Mutating a nanobody against a Paracoccus DUF5946 family protein

The target was a DUF5946 family protein from Paracoccus, possibly a single domain of it.

Target sequence: MELHRRDLEAATTPRYAAVDCFCRRGAAGIGGARHDVSGPHNRECPLCGASDVGGLDGCRELFGALAEKEFSDASYFAFHRLTVDAYCLQHPEIYMISSKSAAAHLAAMCWSMEQGLTCNLHPRLKAFFDGPRKFARVQPPKPLHRGGFTISDMVLADTLDEYEAHSWTWARSAWGAWKDHWGLARQWVSEACGI

Starting nanobody, numbered sequentially along the chain: QVQLVESGGGSVQAGGSLRLSCAASGSTVSDYPMGWYRQAPGKQRELVAAIFTDGKTRYADFVKGRFTISRDNAKNTVYLQMNSLKPEDTAVYYCKAKPFTAEGLINGDYYWGQGTQVTVSS

This is the structural model for those sequences.
């Protein structure tokens, strides 16, 4: 993930979590290996299992396009916290590389699931993860075991109402796959926000 | 040029069944994710069912268990078998082909049929 210019575009211009706000590092690997040479739209993503995205590279490109749609329309941007955290939880090898970035995405999703959706990361969570604290390393779910609802399902939505419903379903699906870490995520939220 | 033609709509009593067909020309139905959408009067068009090129299927929550989407590659046709129909299923049903690419998402590069009316009376 790389959140260069989009970080500067956000309404409050905060970096999401200390390390990975608005990251678009999907195209950073110039020579990214292609593992599936089937037709262009029947290759699944090897990390999240999304159908018809054209492998990992296509999956990352599609996520970039989804984010672009969100940034161009405030009604869609309202759900960005759900979609960015769901995607990152399904692609931890790209977006949760450090212990801090993993903790930040887990805590942000925990907040959305238990406290409610906000347009940007909660300020106390942002301050907590921008600070010097070190975080335990977490083991992600195995590839293809990260929730059965993926970006392929998101792009079936044609209306804002569908987009909202799909964003919540995607987030719950990704979050459910990380259930072994819910306790730790709750601890981080409690420590950051005093709840 | 891809064209999609729906058929199989009509009037049926609640509890009845209909099978919708979407015949494609200018492309192969197995090359695209295909979906059925519907629009009732005064409502937005909504997803009913989708079939991916690998054969996986998805259904909107409101129709899961009653409807089945399928594909017949020999006839280049996608079907929607609709069972246990309810009056609230009354709508125009549309077939859609949409590549899942960044360009397609941004540009709206997709193909729609003209629609077929389904009317379910109590």

All structures and binding outcomes here were predicted by computation rather than measured.

The first mutant combined T53P in CDR2 with F100Y in CDR3. T53 had hydrogen-bonded to target D52, partly through its backbone, while F100 lay against target D52, S152, V155 and L156. When these mutations entered the starting design, predicted binding declined sharply, and no reliable pose emerged. Proline lacks both a hydroxyl and a backbone NH, which may have broken the hold on D52, although tyrosine could share the blame.

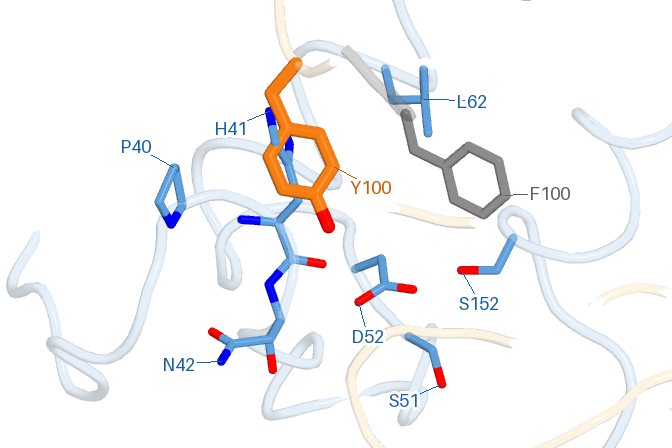
F100Y on the parent's pose near target D52 and S152, with the old side chain gray, the new one orange and target residues blue. Each close-up shows one of several predicted models, with close polar atoms joined by dashes; some don't hold up in repeat predictions, and the text doesn't count them.

The next paired D31N in CDR1, where the aspartate grazed target H41, with F100L, replacing the same aromatic ring. With these, the binder was predicted to hold the target more firmly, and this mutant became the parent. N31 brushed target N42, and L100 kept only D52 and S152. The pose shifted, bringing binder F52 against target D52 and binder K98 against target L156. A smaller residue at 100 may have let its neighbors settle closer.

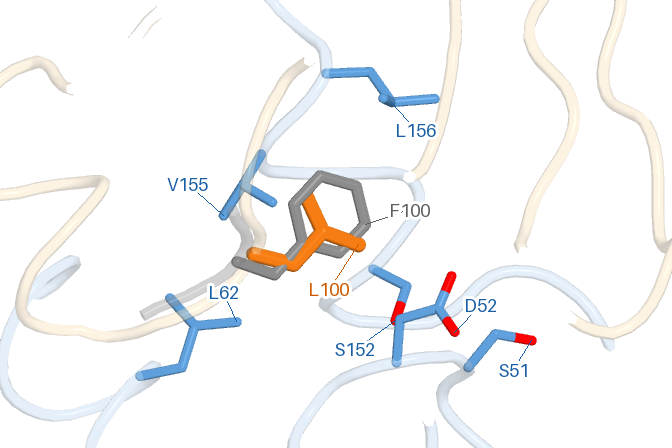
F100L beside target D52, S152, V155 and L156.

A50L and F52Y altered CDR2, where A50 touched target L156 and F52 covered target S51, D52, S152 and L156. For this mutant, the modelled interface bound far worse. Y52 gained hydrogen bonds to D153 and the S152 backbone but left L156, and binder framework residues Y37, Q44 and L47 lost packing contacts. The added bulk probably displaced the binder at a cost the new bonds could not repay.

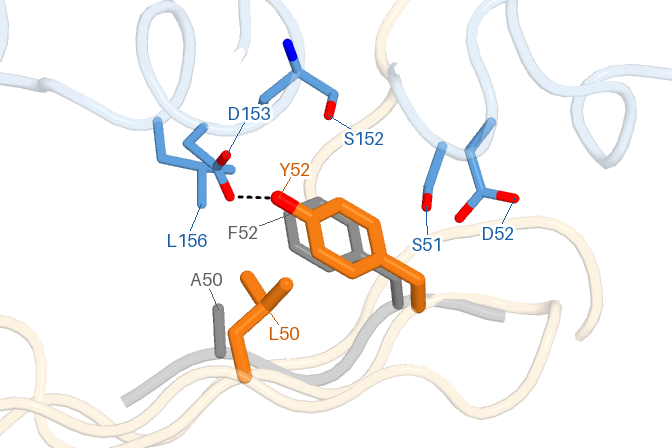
F52Y and A50L near target S152, D153 and L156.

T53S and L100Q changed two residues resting on target D52, with T53 also touching target N42 and L100 target S152. Predicted binding moved steeply downward, leaving no dependable pose. Serine keeps threonine's hydroxyl but not its methyl, and glutamine is polar, so either could have weakened the packing.

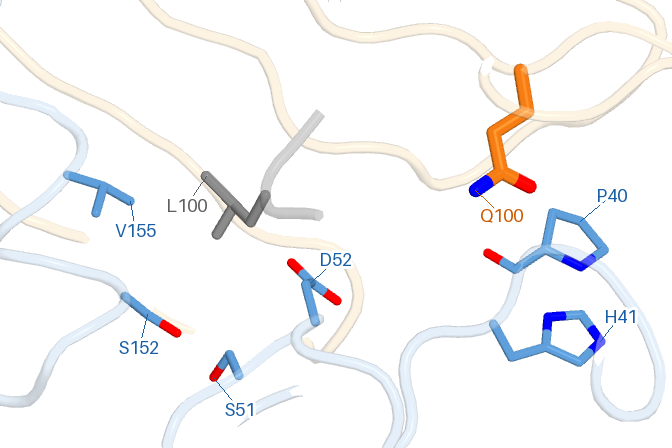
L100Q on the parent's pose, near target D52 and S152.

F52L and T53E replaced the ring spanning target S51 to L156 and the threonine bonded to target D52. When they were introduced, predicted binding fell heavily, and the model could not place the binder confidently. Glutamate would plausibly repel D52, while leucine offers less surface than phenylalanine.

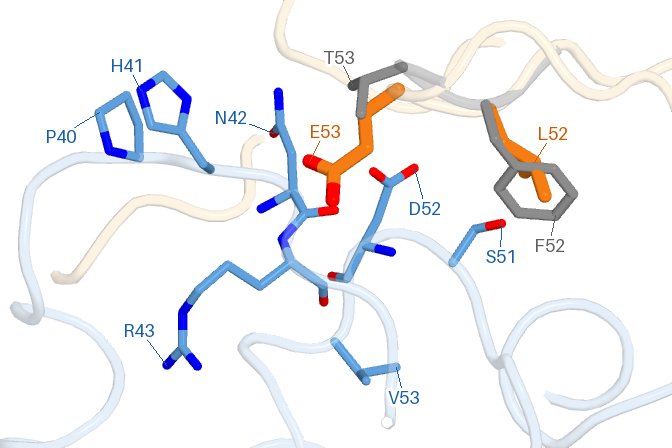
F52L and T53E on the parent's pose, near target N42, S51 and D52.

In CDR3, L100A trimmed the leucine on target D52 and S152, and E103R reversed a charge that had no stable partner. With both, the binder held the target more firmly in the model, and they were carried forward. A100 touched only D52, R103 still had no steady contact, and the pose shifted to pack binder K98 against target V155. Shrinking position 100 may again have made room, or the added positive charge may have suited this acidic surface.

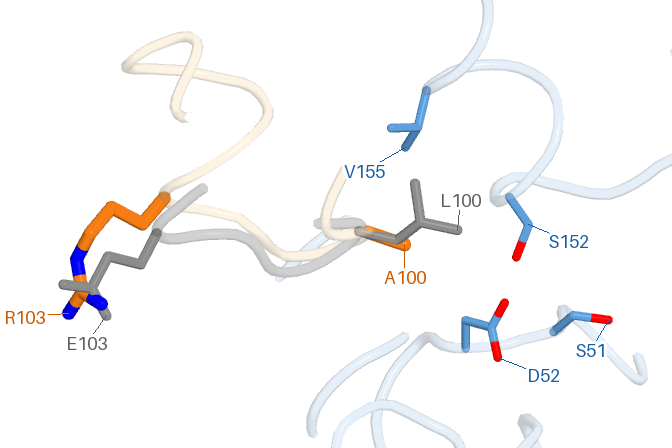
L100A and E103R, with target D52, S152 and V155.

P33Q changed a CDR1 proline lying on target D52, and T101A a CDR3 threonine that skimmed target L62. This mutant's interface was predicted to bind worse. Q33 still met D52 and A101 reached target H41, but binder K98 lost its hydrogen bond to the target V155 backbone and its salt bridge to target D158. Binder I106 also left target A65, suggesting that CDR3 had been pulled out of position.

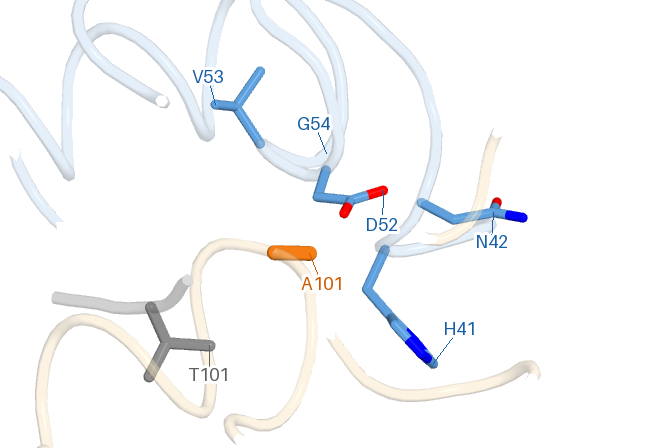
T101A near target H41 and N42, with the parent laid onto the new pose.

A50V enlarged the alanine against target L156, while K56S shortened a CDR2 lysine hydrogen-bonded to target S51. Per the model, binding dropped far below the parent's, with no trustworthy pose. Serine may have been too short to reach S51, and valine may have crowded L156.

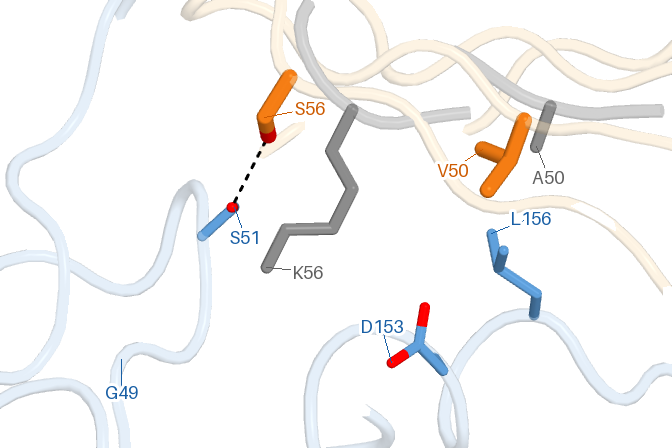
K56S and A50V, with target S51 and L156.

F52I removed the CDR2 ring from target S51, D52, S152 and L156, and L105R replaced a CDR3 leucine nestled against target L62, A65, L66 and V155. When both were added, predicted binding declined severely and no convincing pose remained. Arginine likely suited that hydrophobic patch poorly, and isoleucine could not reproduce a flat ring.

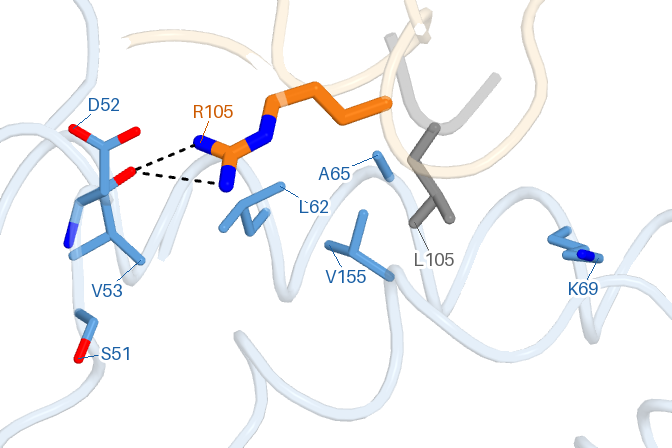
L105R near target L62, A65 and V155.

P33M and K56T replaced the contacts with target D52 and S51, respectively. With them, the binder was expected to hold the target much less firmly. M33 moved to target V155 and L156, and T56 hardly reached S51. In the shifted pose, binder D54 approached the like-charged target D52, and binder L47 lost its backbone bond to target E162. Losing the S51 bond may have helped the binder slip.

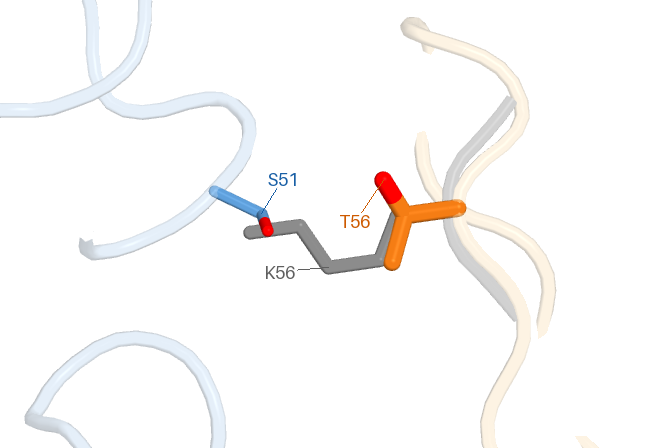
K56T and target S51, with the parent laid onto the new pose.

K56Q changed the lysine bonded to target S51, and P99Y a CDR3 proline at the fringe of target V155. The resulting interface was predicted to bind worse. Yet Q56 kept the bond, Y99 still just grazed V155, and binder N31 gained a backbone bond to target H41. These contacts did not explain the decline, though lost charge or loop rigidity might.

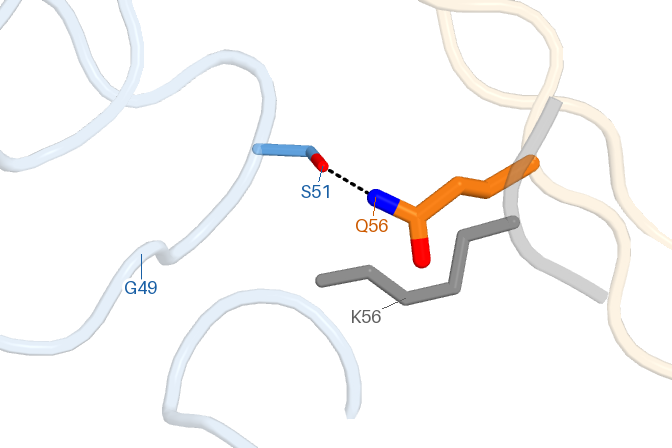
K56Q beside target G49 and S51.

R58L removed a CDR2 arginine that salt-bridged target D153, hydrogen-bonded to the target G148 backbone and touched target L156. Alongside it, A102L enlarged a CDR3 alanine against target E61. Computed binding moved far downward, without a credible pose. Leucine could make neither of the arginine's polar bonds, a likely cost, and may also have been too bulky at 102.

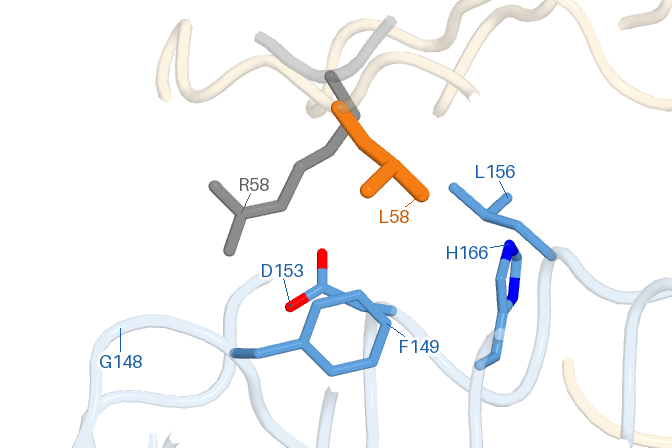
R58L near target G148, D153 and L156.

A50V returned at the contact with target L156, now with K96I, which replaced a CDR3 lysine paired with target D158. When these were introduced, predicted binding declined. V50 stayed on L156, but I96 found no steady partner, and binder F52 left L156 as the pose shifted. New contacts with target D158 and L62 apparently did not compensate. Since valine permitted a pose here, K56S probably contributed to the earlier, larger loss.

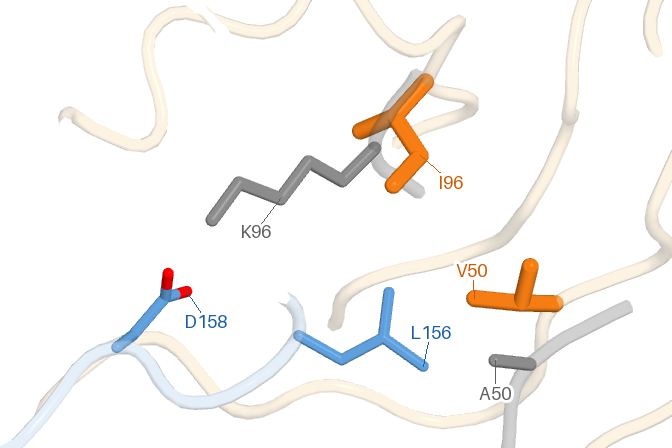
A50V and K96I, with target L156 and D158.

D54S changed a CDR2 aspartate that hydrogen-bonded to target S51 while sitting near the like-charged target E44. L105V shortened the leucine on target L62, A65, L66 and V155. With this pair, the modelled hold was much weaker. S54 only brushed S51 and D52, and V105 retained just V155. Relieving the repulsion seemingly did not offset the lost bond and packing.

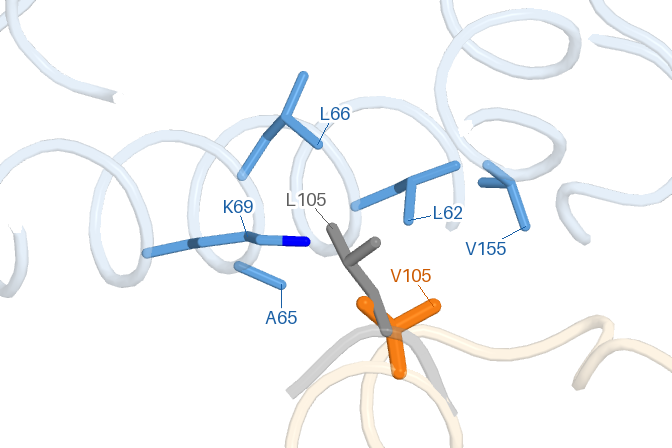
L105V near target L62, A65, L66 and V155.

F52N put a small polar residue in place of the ring on target S51, D52, S152 and L156, and T101H altered the light contact with target L62. This mutant was predicted to bind far worse and had no reliable pose. Every replacement of F52 had fared badly, suggesting a need for phenylalanine, although none was tested alone.

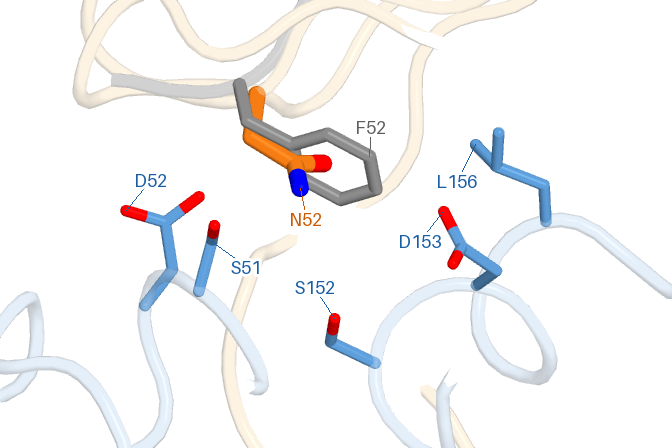
F52N near target S51, D52, S152 and L156.

R58V removed the arginine bonded to target G148 and D153, while K96R kept the positive charge facing target D158. Per the model, binding moved downward. V58 touched only target L156, and R96 preserved its salt bridge, but binder K98 lost its own to D158. Binder K56 took over the bonds to G148 and D153, which may have cushioned the loss.

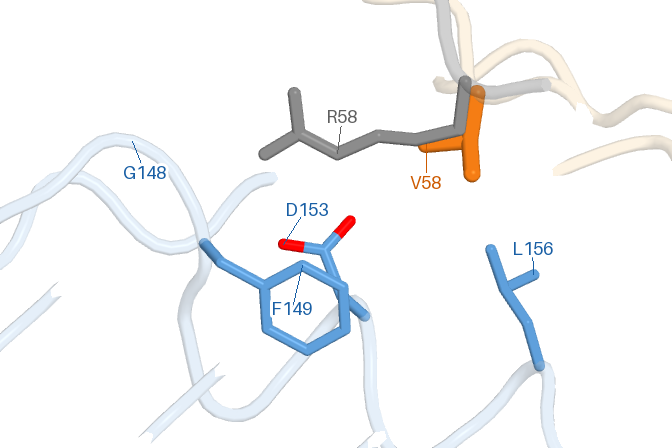
R58V near target G148, D153 and L156.

L105V, at the hydrophobic patch around target L62, was next paired with I106R, replacing a CDR3 isoleucine on target A65. When they entered the parent, predicted binding improved, and both were kept. V105 packed against L62, A65 and L66, while R106 retained A65 and formed a salt bridge with target E68. Binder R45 also gained one with target D158. The new charge pairs probably helped, and valine's acceptability here cast suspicion on D54S in the earlier pairing.

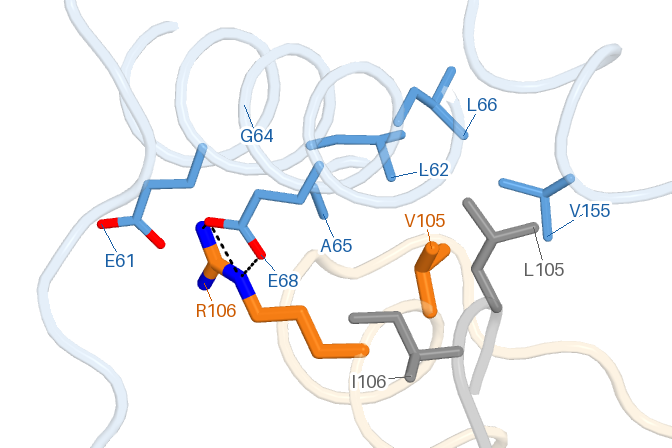
L105V and I106R, with target L62, A65, L66 and E68.

This mutant was the best overall, with a confidently modelled interface and predicted binding far better than at the start. It carried D31N, F100A, E103R, L105V and I106R.

Final sequence: QVQLVESGGGSVQAGGSLRLSCAASGSTVSNYPMGWYRQAPGKQRELVAAIFTDGKTRYADFVKGRFTISRDNAKNTVYLQMNSLKPEDTAVYYCKAKPATARGVRNGDYYWGQGTQVTVSS

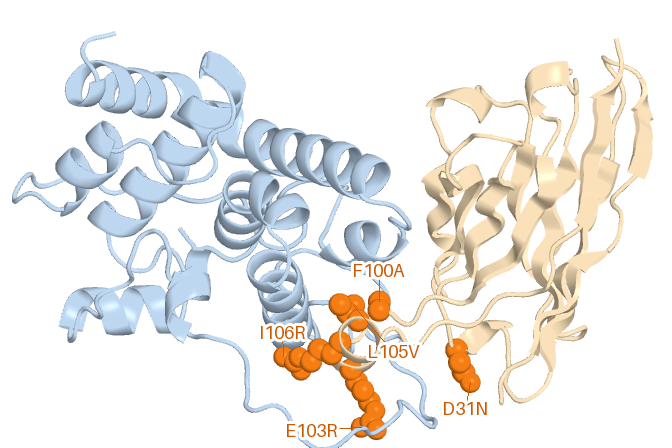
The final complex, with the target pale blue, the binder pale orange and side chains that differ from the start as orange spheres.

For this target, the predictions favored an intact CDR2: F52 across target S152 and L156, T53 bonded to target D52, D54 and K56 bonded to target S51, and R58 paired with target D153. They favored a small A50 beside binder Y37 and L47 around target L156, and P33 against target D52. In CDR3, they favored a small nonpolar residue at 100, leucine or valine at 105 against target L62, A65 and L66, and positive side chains at 96 and 98 for target D158 and at 106 for target E68. They disfavored replacing F52 or T53, adding bulk at 50, charging 105, and removing the positive charges at 56, 58 or 96. Because mutations always came in pairs, each single-position preference remained an inference.